The target is an actinomycete protein containing a PadR transcription regulator N-terminal domain: MLGMVEKHGAGMDSQLRKGVLELVVLTLLEREPTYGGALLDHLKGNEELAVSQGTLYPLLARLRKAGYLDISWEPSPSGPPRKIYAVTDSGRAHLHRLTDLWNSFSAAVSALIR

The starting design is a 73-residue minibinder with three helices: SELRDEIRRYLREWEDFFFEARAEDDAEEARRAARIFRRHSRRLFAGLPGFDREEFRRFVRTMLRAYGLPDAA

Co-folded model of the target and the binder:
Amino acid sequence: MLGMVEKHGAGMDSQLRKGVLELVVLTLLEREPTYGGALLDHLKGNEELAVSQGTLYPLLARLRKAGYLDISWEPSPSGPPRKIYAVTDSGRAHLHRLTDLWNSFSAAVSALIR
Amino acid sequence: SELRDEIRRYLREWEDFFFEARAEDDAEEARRAARIFRRHSRRLFAGLPGFDREEFRRFVRTMLRAYGLPDAA
Repeated sequence: MLGMVEKHGAGMDSQLRKGVLELVVLTLLEREPTYGGALLDHLKGNEELAVSQGTLYPLLARLRKAGYLDISWEPSPSGPPRKIYAVTDSGRAHLHRLTDLWNSFSAAVSALIR
Repeated sequence: SELRDEIRRYLREWEDFFFEARAEDDAEEARRAARIFRRHSRRLFAGLPGFDREEFRRFVRTMLRAYGLPDAA
């Protein structure tokens, strides 16, 4: 148990970020469908939420495969076409569940750590 | 220097596109991304004086290989 707790710091930090990032990304995409580059730029504006291409794009792929995101293509005059992500009905239901879980969990944690 | 900066910007935009395609971990998505890149690059460079089909094909192959995408026609 102690060995799991000691390793938990690295693994838990990574998993905590993944859970929070999923909530943040779905929230942003529900507010405004957009492409990965715009999400990266938006998240970069907050140091606590900044993520790399290597973190964001696999998350978007997982959410799409789970049925939580729809894809549409937007042409670009001089660059690659942009894959526009939008939250599906299933994705909205998932987002509401994540939001409820986060609110309950964060309140419990805050009560313990002040 | 302006032209070099424009080429770098062009390639940087495609880097995200390639990374996004690779993240799908799906051969069809990778092939689609390669086809899209080839089509856009050909259209962009087709009007340039001195267009060399073999140089263009080498450029496309080099870029696709650099980002781990299929280079088959």

The site on the target has three parts. A helical face carries Gln53, Gly54, Tyr57, Pro58, Ala61, Arg64 and Lys65. Trp73 and Lys83 project from strands, and the loop between them includes Pro75, Ser78, Gly79, Pro80 and Pro81. All structures and binding changes here are computed predictions, not measurements.

The starting binder docks mainly through helix 1. Its Trp14 and Phe17 lie against the target loop, as does Ile36 from helix 2. Its Asp16, Phe19, Glu20 and Ala23 meet the helical face, and its Glu24 pairs with target Arg64 and Lys83. Each trial edits the best design so far, which I call the parent.

## Trial 1: Positions 13 and 67

In the variant with Glu13 to Arg and Tyr67 to Gln, predicted recognition of the target improves over the starting design. Glu13, on binder helix 1, only grazes target Gly79 and Pro80, whereas arginine hydrogen bonds to the backbone of target Ser78. A long hydrogen-bond donor suits a loop with exposed carbonyls, although binder Trp14 gives up its contact with target Gly79. Position 67, on helix 3, stays out of the interface. The new bond is the likelier cause, but the edits are not tested separately. Both are carried forward.

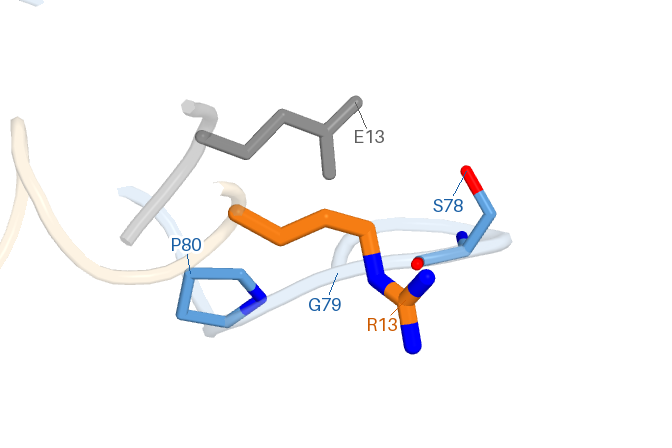
Glu13 to Arg is shown beside target Ser78, Gly79 and Pro80, with the old side chain gray, the new one orange and target residues blue. Each close-up shows one of several predicted models, with close polar atoms joined by dashes; the description keeps to bonds found in a majority of the models.

## Trial 2: Positions 13, 17 and 23

If Arg13 to Asn, Phe17 to Asp and Ala23 to Tyr are tested together, the variant should come out far behind the parent. In the parent's helix 1, Arg13 holds the target loop, Phe17 lies against target Trp73 and Pro80, and Ala23 fits against target Tyr57 and Pro58. The variant cannot be placed reliably, so I can only infer that asparagine is too short, aspartate too polar for those rings, or tyrosine too large. The parent stays.

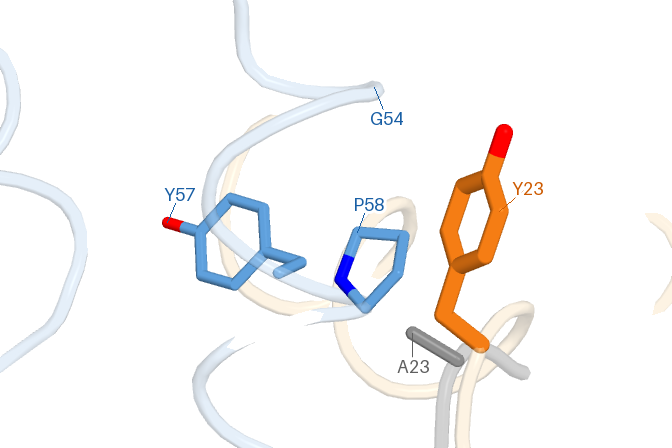
Ala23 to Tyr is shown with target Gly54, Tyr57 and Pro58.

## Trial 3: Positions 16, 19 and 20

With Asp16 to Ile, Phe19 to Asn and Glu20 to Asn, modelled recognition is much poorer. These helix 1 residues all contact target Tyr57 in the parent. Binder Asp16 also hydrogen bonds to target Gln53 and Tyr57, and binder Glu20 to target Tyr85. No dependable complex emerges, plausibly because the edits remove a polar group and an aromatic ring while shortening their neighbour. None is kept.

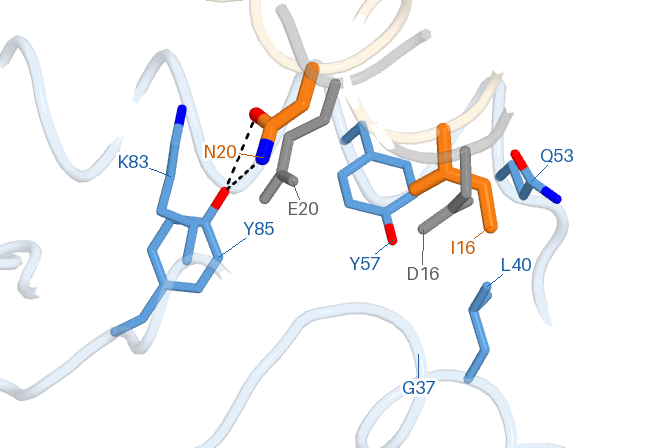
Glu20 to Asn and Asp16 to Ile are shown with target residues including Gln53, Tyr57, Lys83 and Tyr85.

## Trial 4: Positions 13, 25 and 36

With Arg13 to Ser, Asp25 to Trp and Ile36 to Leu, the predicted interaction is severely undermined. Serine probably cannot reach the backbone of target Ser78. Tryptophan may distort the binder loop where Asp25 makes a backbone hydrogen bond to target Lys65, and leucine changes the shape presented to target Trp73 and Pro81. The docking is too uncertain to separate these possibilities, and the edits are dropped.

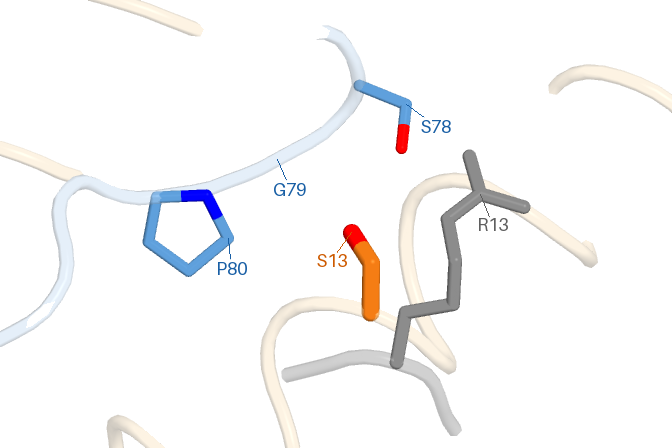
Arg13 to Ser is shown beside target Ser78, Gly79 and Pro80.

## Trial 5: Positions 20, 24 and 32

Once Glu20 to Gln, Glu24 to Ser and Arg32 to Glu are introduced, the design is predicted to bind more tightly. The binder shifts, and the salt bridges to target Arg64 and Lys83 pass from position 24 on helix 1 to position 32 on helix 2, which still lies against target Trp73. Binder Ser24 only skims the surface, while Gln20 hydrogen bonds to target Tyr57 instead of Tyr85.

In the new pose, binder Asp26 pairs with target Lys65, and binder Glu29 reaches target Lys83 and Ala61. The binder's Asp16 and Phe19 lose some of their hold on the helical face. My reading is that an acidic stretch now faces the target's basic patch, and that this outweighs the losses. All three edits are carried forward.

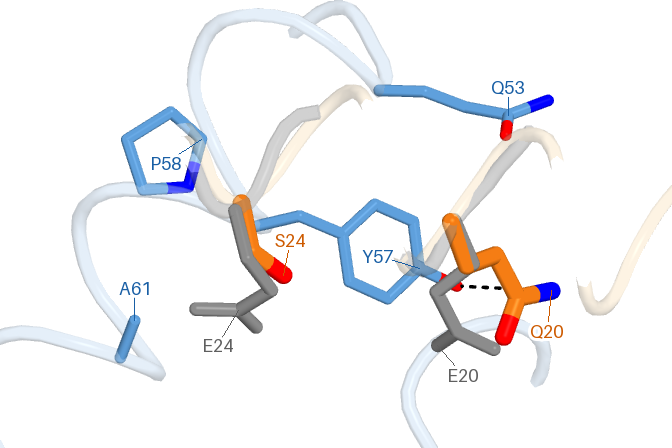
Glu24 to Ser and Glu20 to Gln are shown with target Gln53, Tyr57, Pro58 and Ala61, the old binder superimposed on the new pose.

## Trial 6: Positions 10, 40 and 54

The predicted affinity with Tyr10 to Phe, His40 to Tyr and Glu54 to Ala roughly equals that of the parent. On binder helix 2, His40 brushes target Gly79, while tyrosine rests on target Pro81. Aromatic rings often pack well against proline, but the contact brings no evident gain in this combination. Binder positions 10 and 54 make no lasting contact before or after. The parent is retained.

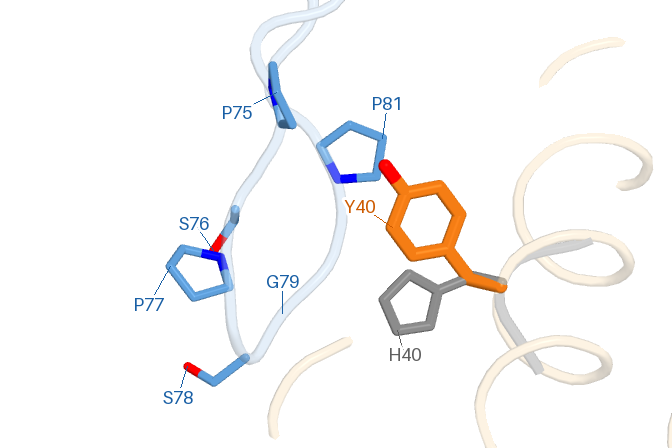
His40 to Tyr is shown beside the target loop, including Pro75, Gly79 and Pro81.

## Trial 7: Positions 20, 23 and 24

In the variant with Gln20 to Val, Ala23 to Ile and Ser24 to Phe, computed recognition is far poorer than in the parent. These helix 1 positions face target Tyr57. Valine cannot make glutamine's hydrogen bond to it, and the other edits put bulk where the parent has small residues. Crowding is a reasonable guess, though there is no trustworthy pose to confirm it. The edits are discarded.

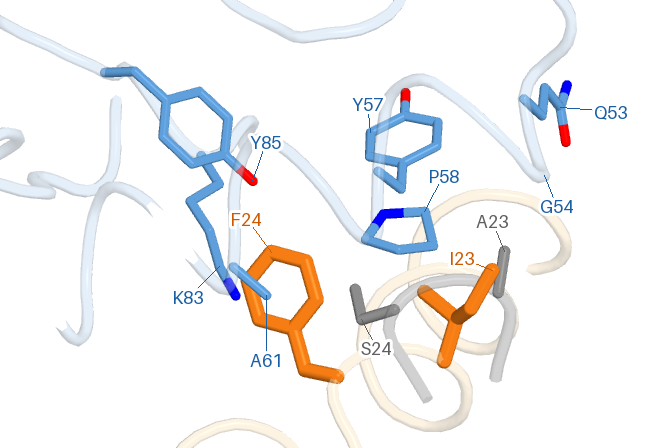
Ser24 to Phe and Ala23 to Ile are shown with target residues including Gln53, Tyr57, Pro58 and Ala61.

## Trial 8: Positions 26, 29 and 32

If Asp26 to Tyr, Glu29 to Lys and Glu32 to Arg are tested, the design should fall far behind the parent. The parent's Asp26 pairs with target Lys65, and its Glu29 and Glu32 with target Arg64 and Lys83. The edits remove these acids and offer positive charge to a positive surface. Lost salt bridges and repulsion probably explain why the binder finds no convincing placement. The parent stands.

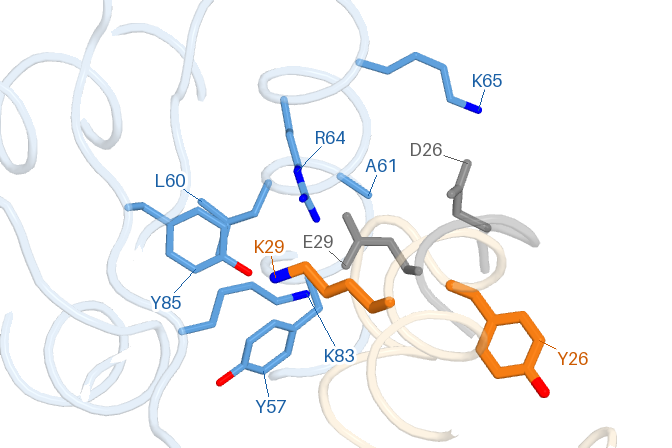
Glu29 to Lys and Asp26 to Tyr are shown near target Ala61, Arg64, Lys65 and Lys83, the variant superimposed on the parent's pose.

## Trial 9: Positions 19 and 32

With Phe19 to Ala and Glu32 to Ala, predicted recognition is much poorer. Binder Ala32 has neither the salt bridges to target Arg64 and Lys83 nor the contact with Trp73, and binder Asp26 lets go of target Lys65. Position 19 exchanges target Gln53 for Tyr57, and the binder's Asp16 and Gln20 gain hydrogen bonds. I suspect the lost charge pairing, but this trial alone cannot assign the cost. Neither edit is kept.

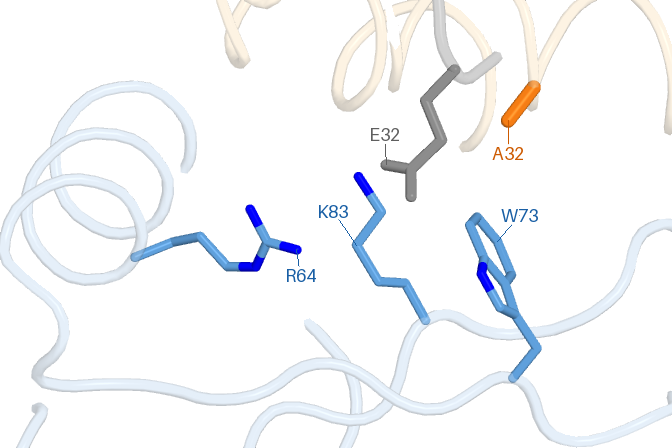
Glu32 to Ala is shown with target Arg64, Trp73 and Lys83.

## Trial 10: Positions 13, 24 and 36

Together, Arg13 to Tyr, Ser24 to Tyr and Ile36 to Val badly undermine the modelled interaction. The variant has no well-defined pose, so the clues come from the parent. Tyr13 may forfeit the bond to target Ser78, Tyr24 may crowd target Tyr57, Pro58 and Ala61, and Val36 offers less surface to target Trp73 and Pro81. The parent is unchanged.

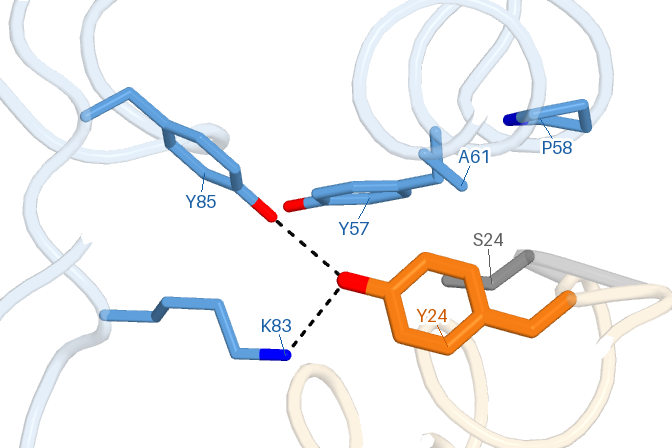
Ser24 to Tyr is shown with target Tyr57, Pro58, Ala61, Lys83 and Tyr85.

## Trial 11: Positions 19, 40 and 63

Once Phe19 to Ala, His40 to Tyr and Met63 to Gln are introduced, the design is expected to become a tighter binder. Its Tyr40 again settles on target Pro81. Binder Ala19 hardly reaches target Gln53, but Ala23 picks up that contact, and position 63 on helix 3 remains outside the interface.

The same tyrosine contact brings no net gain in trial 6, so the contacts do not fully explain the improvement. Alanine is evidently tolerated at 19, which points to Glu32 as the costly loss in trial 9. All three edits are carried forward.

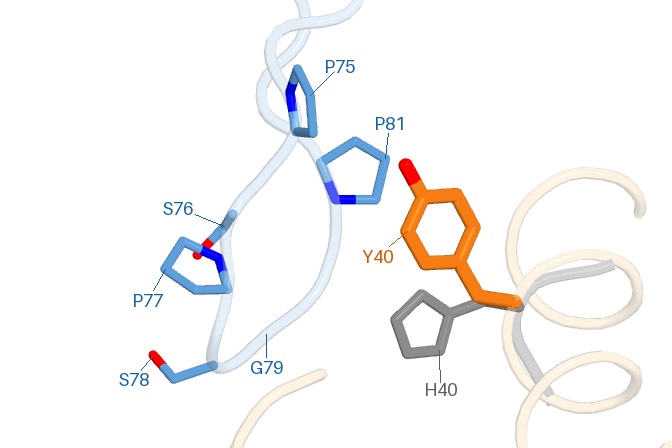
His40 to Tyr is shown with target Pro75, Ser76, Pro77, Ser78, Gly79 and Pro81.

## Trial 12: Positions 24 and 40

The computed affinity with Ser24 to Thr and Tyr40 to Gly trails the parent's by a wide margin. Binder Ser24 now sits against target Tyr57, whereas threonine only grazes target Ala61. Glycine abandons target Pro81 and may also loosen helix 2. The binder shifts, its Asp16 gaining hydrogen bonds while its Asp26 loses target Ala61 and Lys65. Either edit could be responsible, and both are dropped.

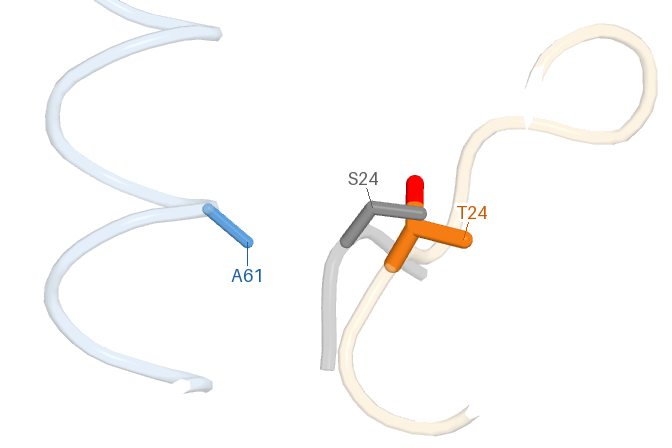
Ser24 to Thr is shown beside target Ala61, the old binder superimposed on the new pose.

## Trial 13: Positions 26 and 32

In the variant with Asp26 to Glu and Glu32 to Ile, predicted recognition is far poorer than in the parent. Isoleucine cannot pair with target Arg64 or Lys83 and scarcely meets Trp73. The longer acid at binder position 26 switches from target Lys65 to Arg64, apparently without making up the loss. As in trial 9, the result suggests that a nonpolar side chain cannot stand in for Glu32. The parent stays.

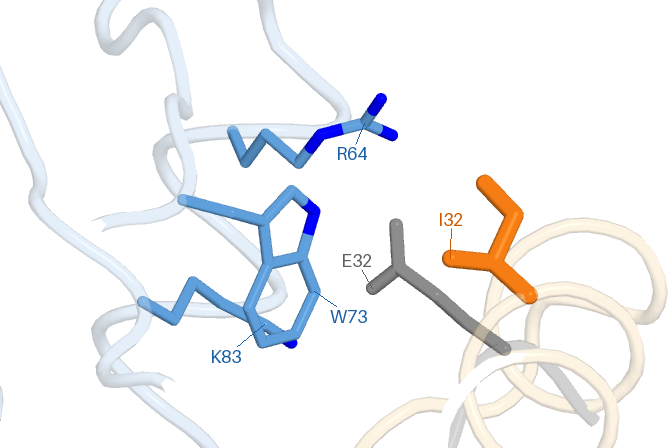
Glu32 to Ile is shown with target Arg64, Trp73 and Lys83.

## Trial 14: Positions 27, 28 and 54

If Ala27 to Pro, Glu28 to Asp and Glu54 to Ala are tested, the variant should come out about level with the parent. Binder positions 27 and 54 stay clear of the target, and proline is probably tolerated because it sits at the start of helix 2. Asp28 makes a salt bridge to target Lys65 that Glu28 does not, perhaps adding little because binder Asp26 already serves that lysine. The edits are not kept.

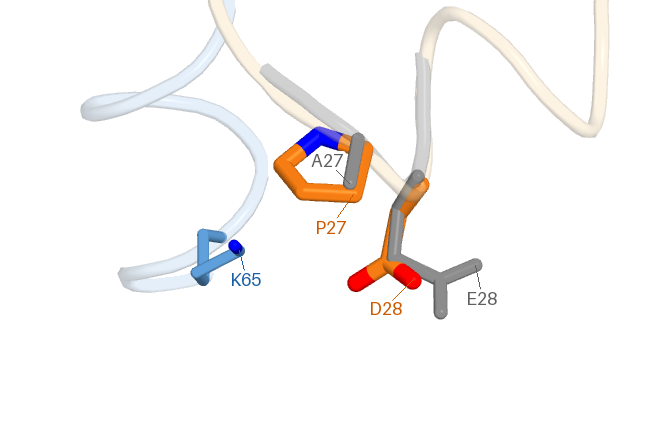
Glu28 to Asp and Ala27 to Pro are shown with target Lys65.

## Trial 15: Positions 32, 36 and 40

With Glu32 to Gln, Ile36 to Met and Tyr40 to Arg, all on helix 2, modelled recognition is much poorer. Glutamine has nearly glutamate's shape but no charge, and it disengages from target Arg64, Lys83 and Trp73. Binder Met36 keeps target Trp73, and Arg40 hydrogen bonds to the backbone of target Pro77, but neither covers Pro81. The pose shifts, and lost charge and lost packing may both contribute. The edits are discarded.

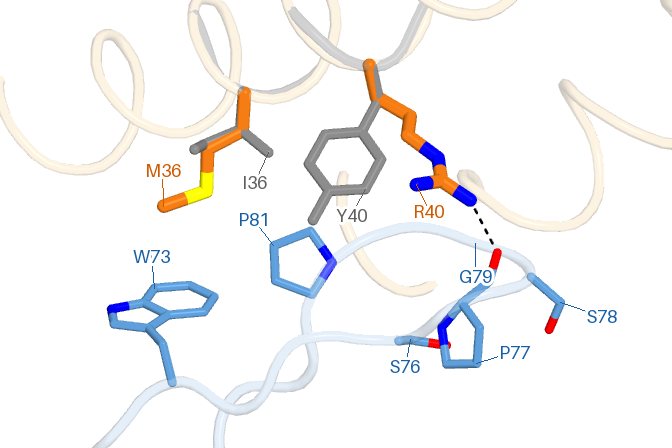
Tyr40 to Arg and Ile36 to Met are shown near target Trp73, Pro77 and Pro81, the old binder superimposed on the new pose.

## Trial 16: Positions 13 and 14

With Arg13 to Tyr and Trp14 to Tyr, the predicted interaction is strongly undermined. Binder Tyr13 still lies along target Ser78 and Gly79 but lacks the backbone hydrogen bond. Binder Tyr14 meets target Pro80 with a smaller ring, and binder Phe17 loses target Trp73. Simply covering the loop seems insufficient, though the edits' shares of the loss are unknown. Neither is kept.

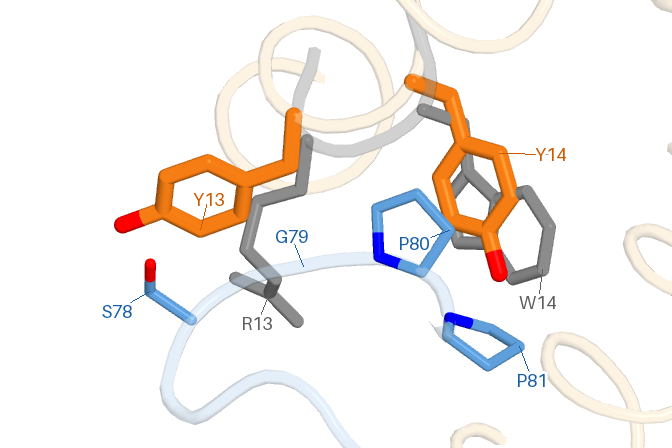
Arg13 to Tyr and Trp14 to Tyr are shown with target Ser78, Gly79, Pro80 and Pro81.

## The final design

The best design comes from trial 11 and is predicted to bind far better than the start. It carries Glu13 to Arg, Phe19 to Ala, Glu20 to Gln, Glu24 to Ser, Arg32 to Glu, His40 to Tyr, Met63 to Gln and Tyr67 to Gln.

Its sequence is: SELRDEIRRYLRRWEDFFAQARASDDAEEAREAARIFRRYSRRLFAGLPGFDREEFRRFVRTQLRAQGLPDAA

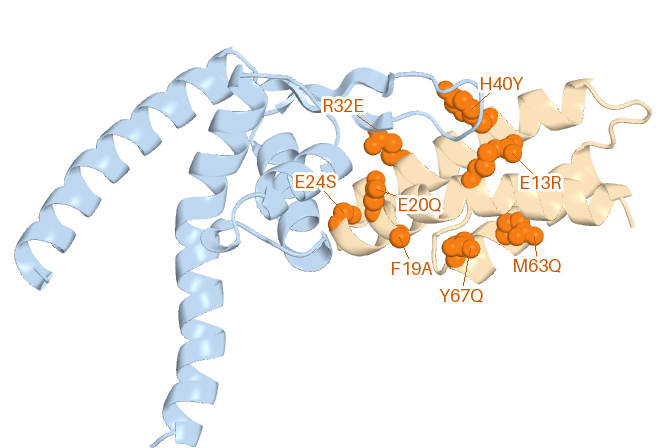
The final complex is shown with the target pale blue, the binder pale orange and the side chains that differ from the start as orange spheres.

## What this target wants

Because the edits come in groups, preferences at single positions are inferences. Most consistently, the predictions favor acids opposite the target's basic patch: binder Asp26 for Lys65, and binder Glu29 and Glu32 for Arg64 and Lys83. Every variant that replaces Glu32 fares far worse.

Along the target loop and Trp73, they favor arginine at binder position 13 to reach the backbone, with ring and hydrophobic packing from Trp14, Phe17, Ile36 and Tyr40. Opposite target Tyr57, they favor glutamine at 20 and small residues at 23 and 24, while position 19 needs no ring.

They argue against neutral or positive replacements in the acidic stretch, bulk at 23 and 24, and giving up Arg13 or the packing on target Pro80 and Pro81.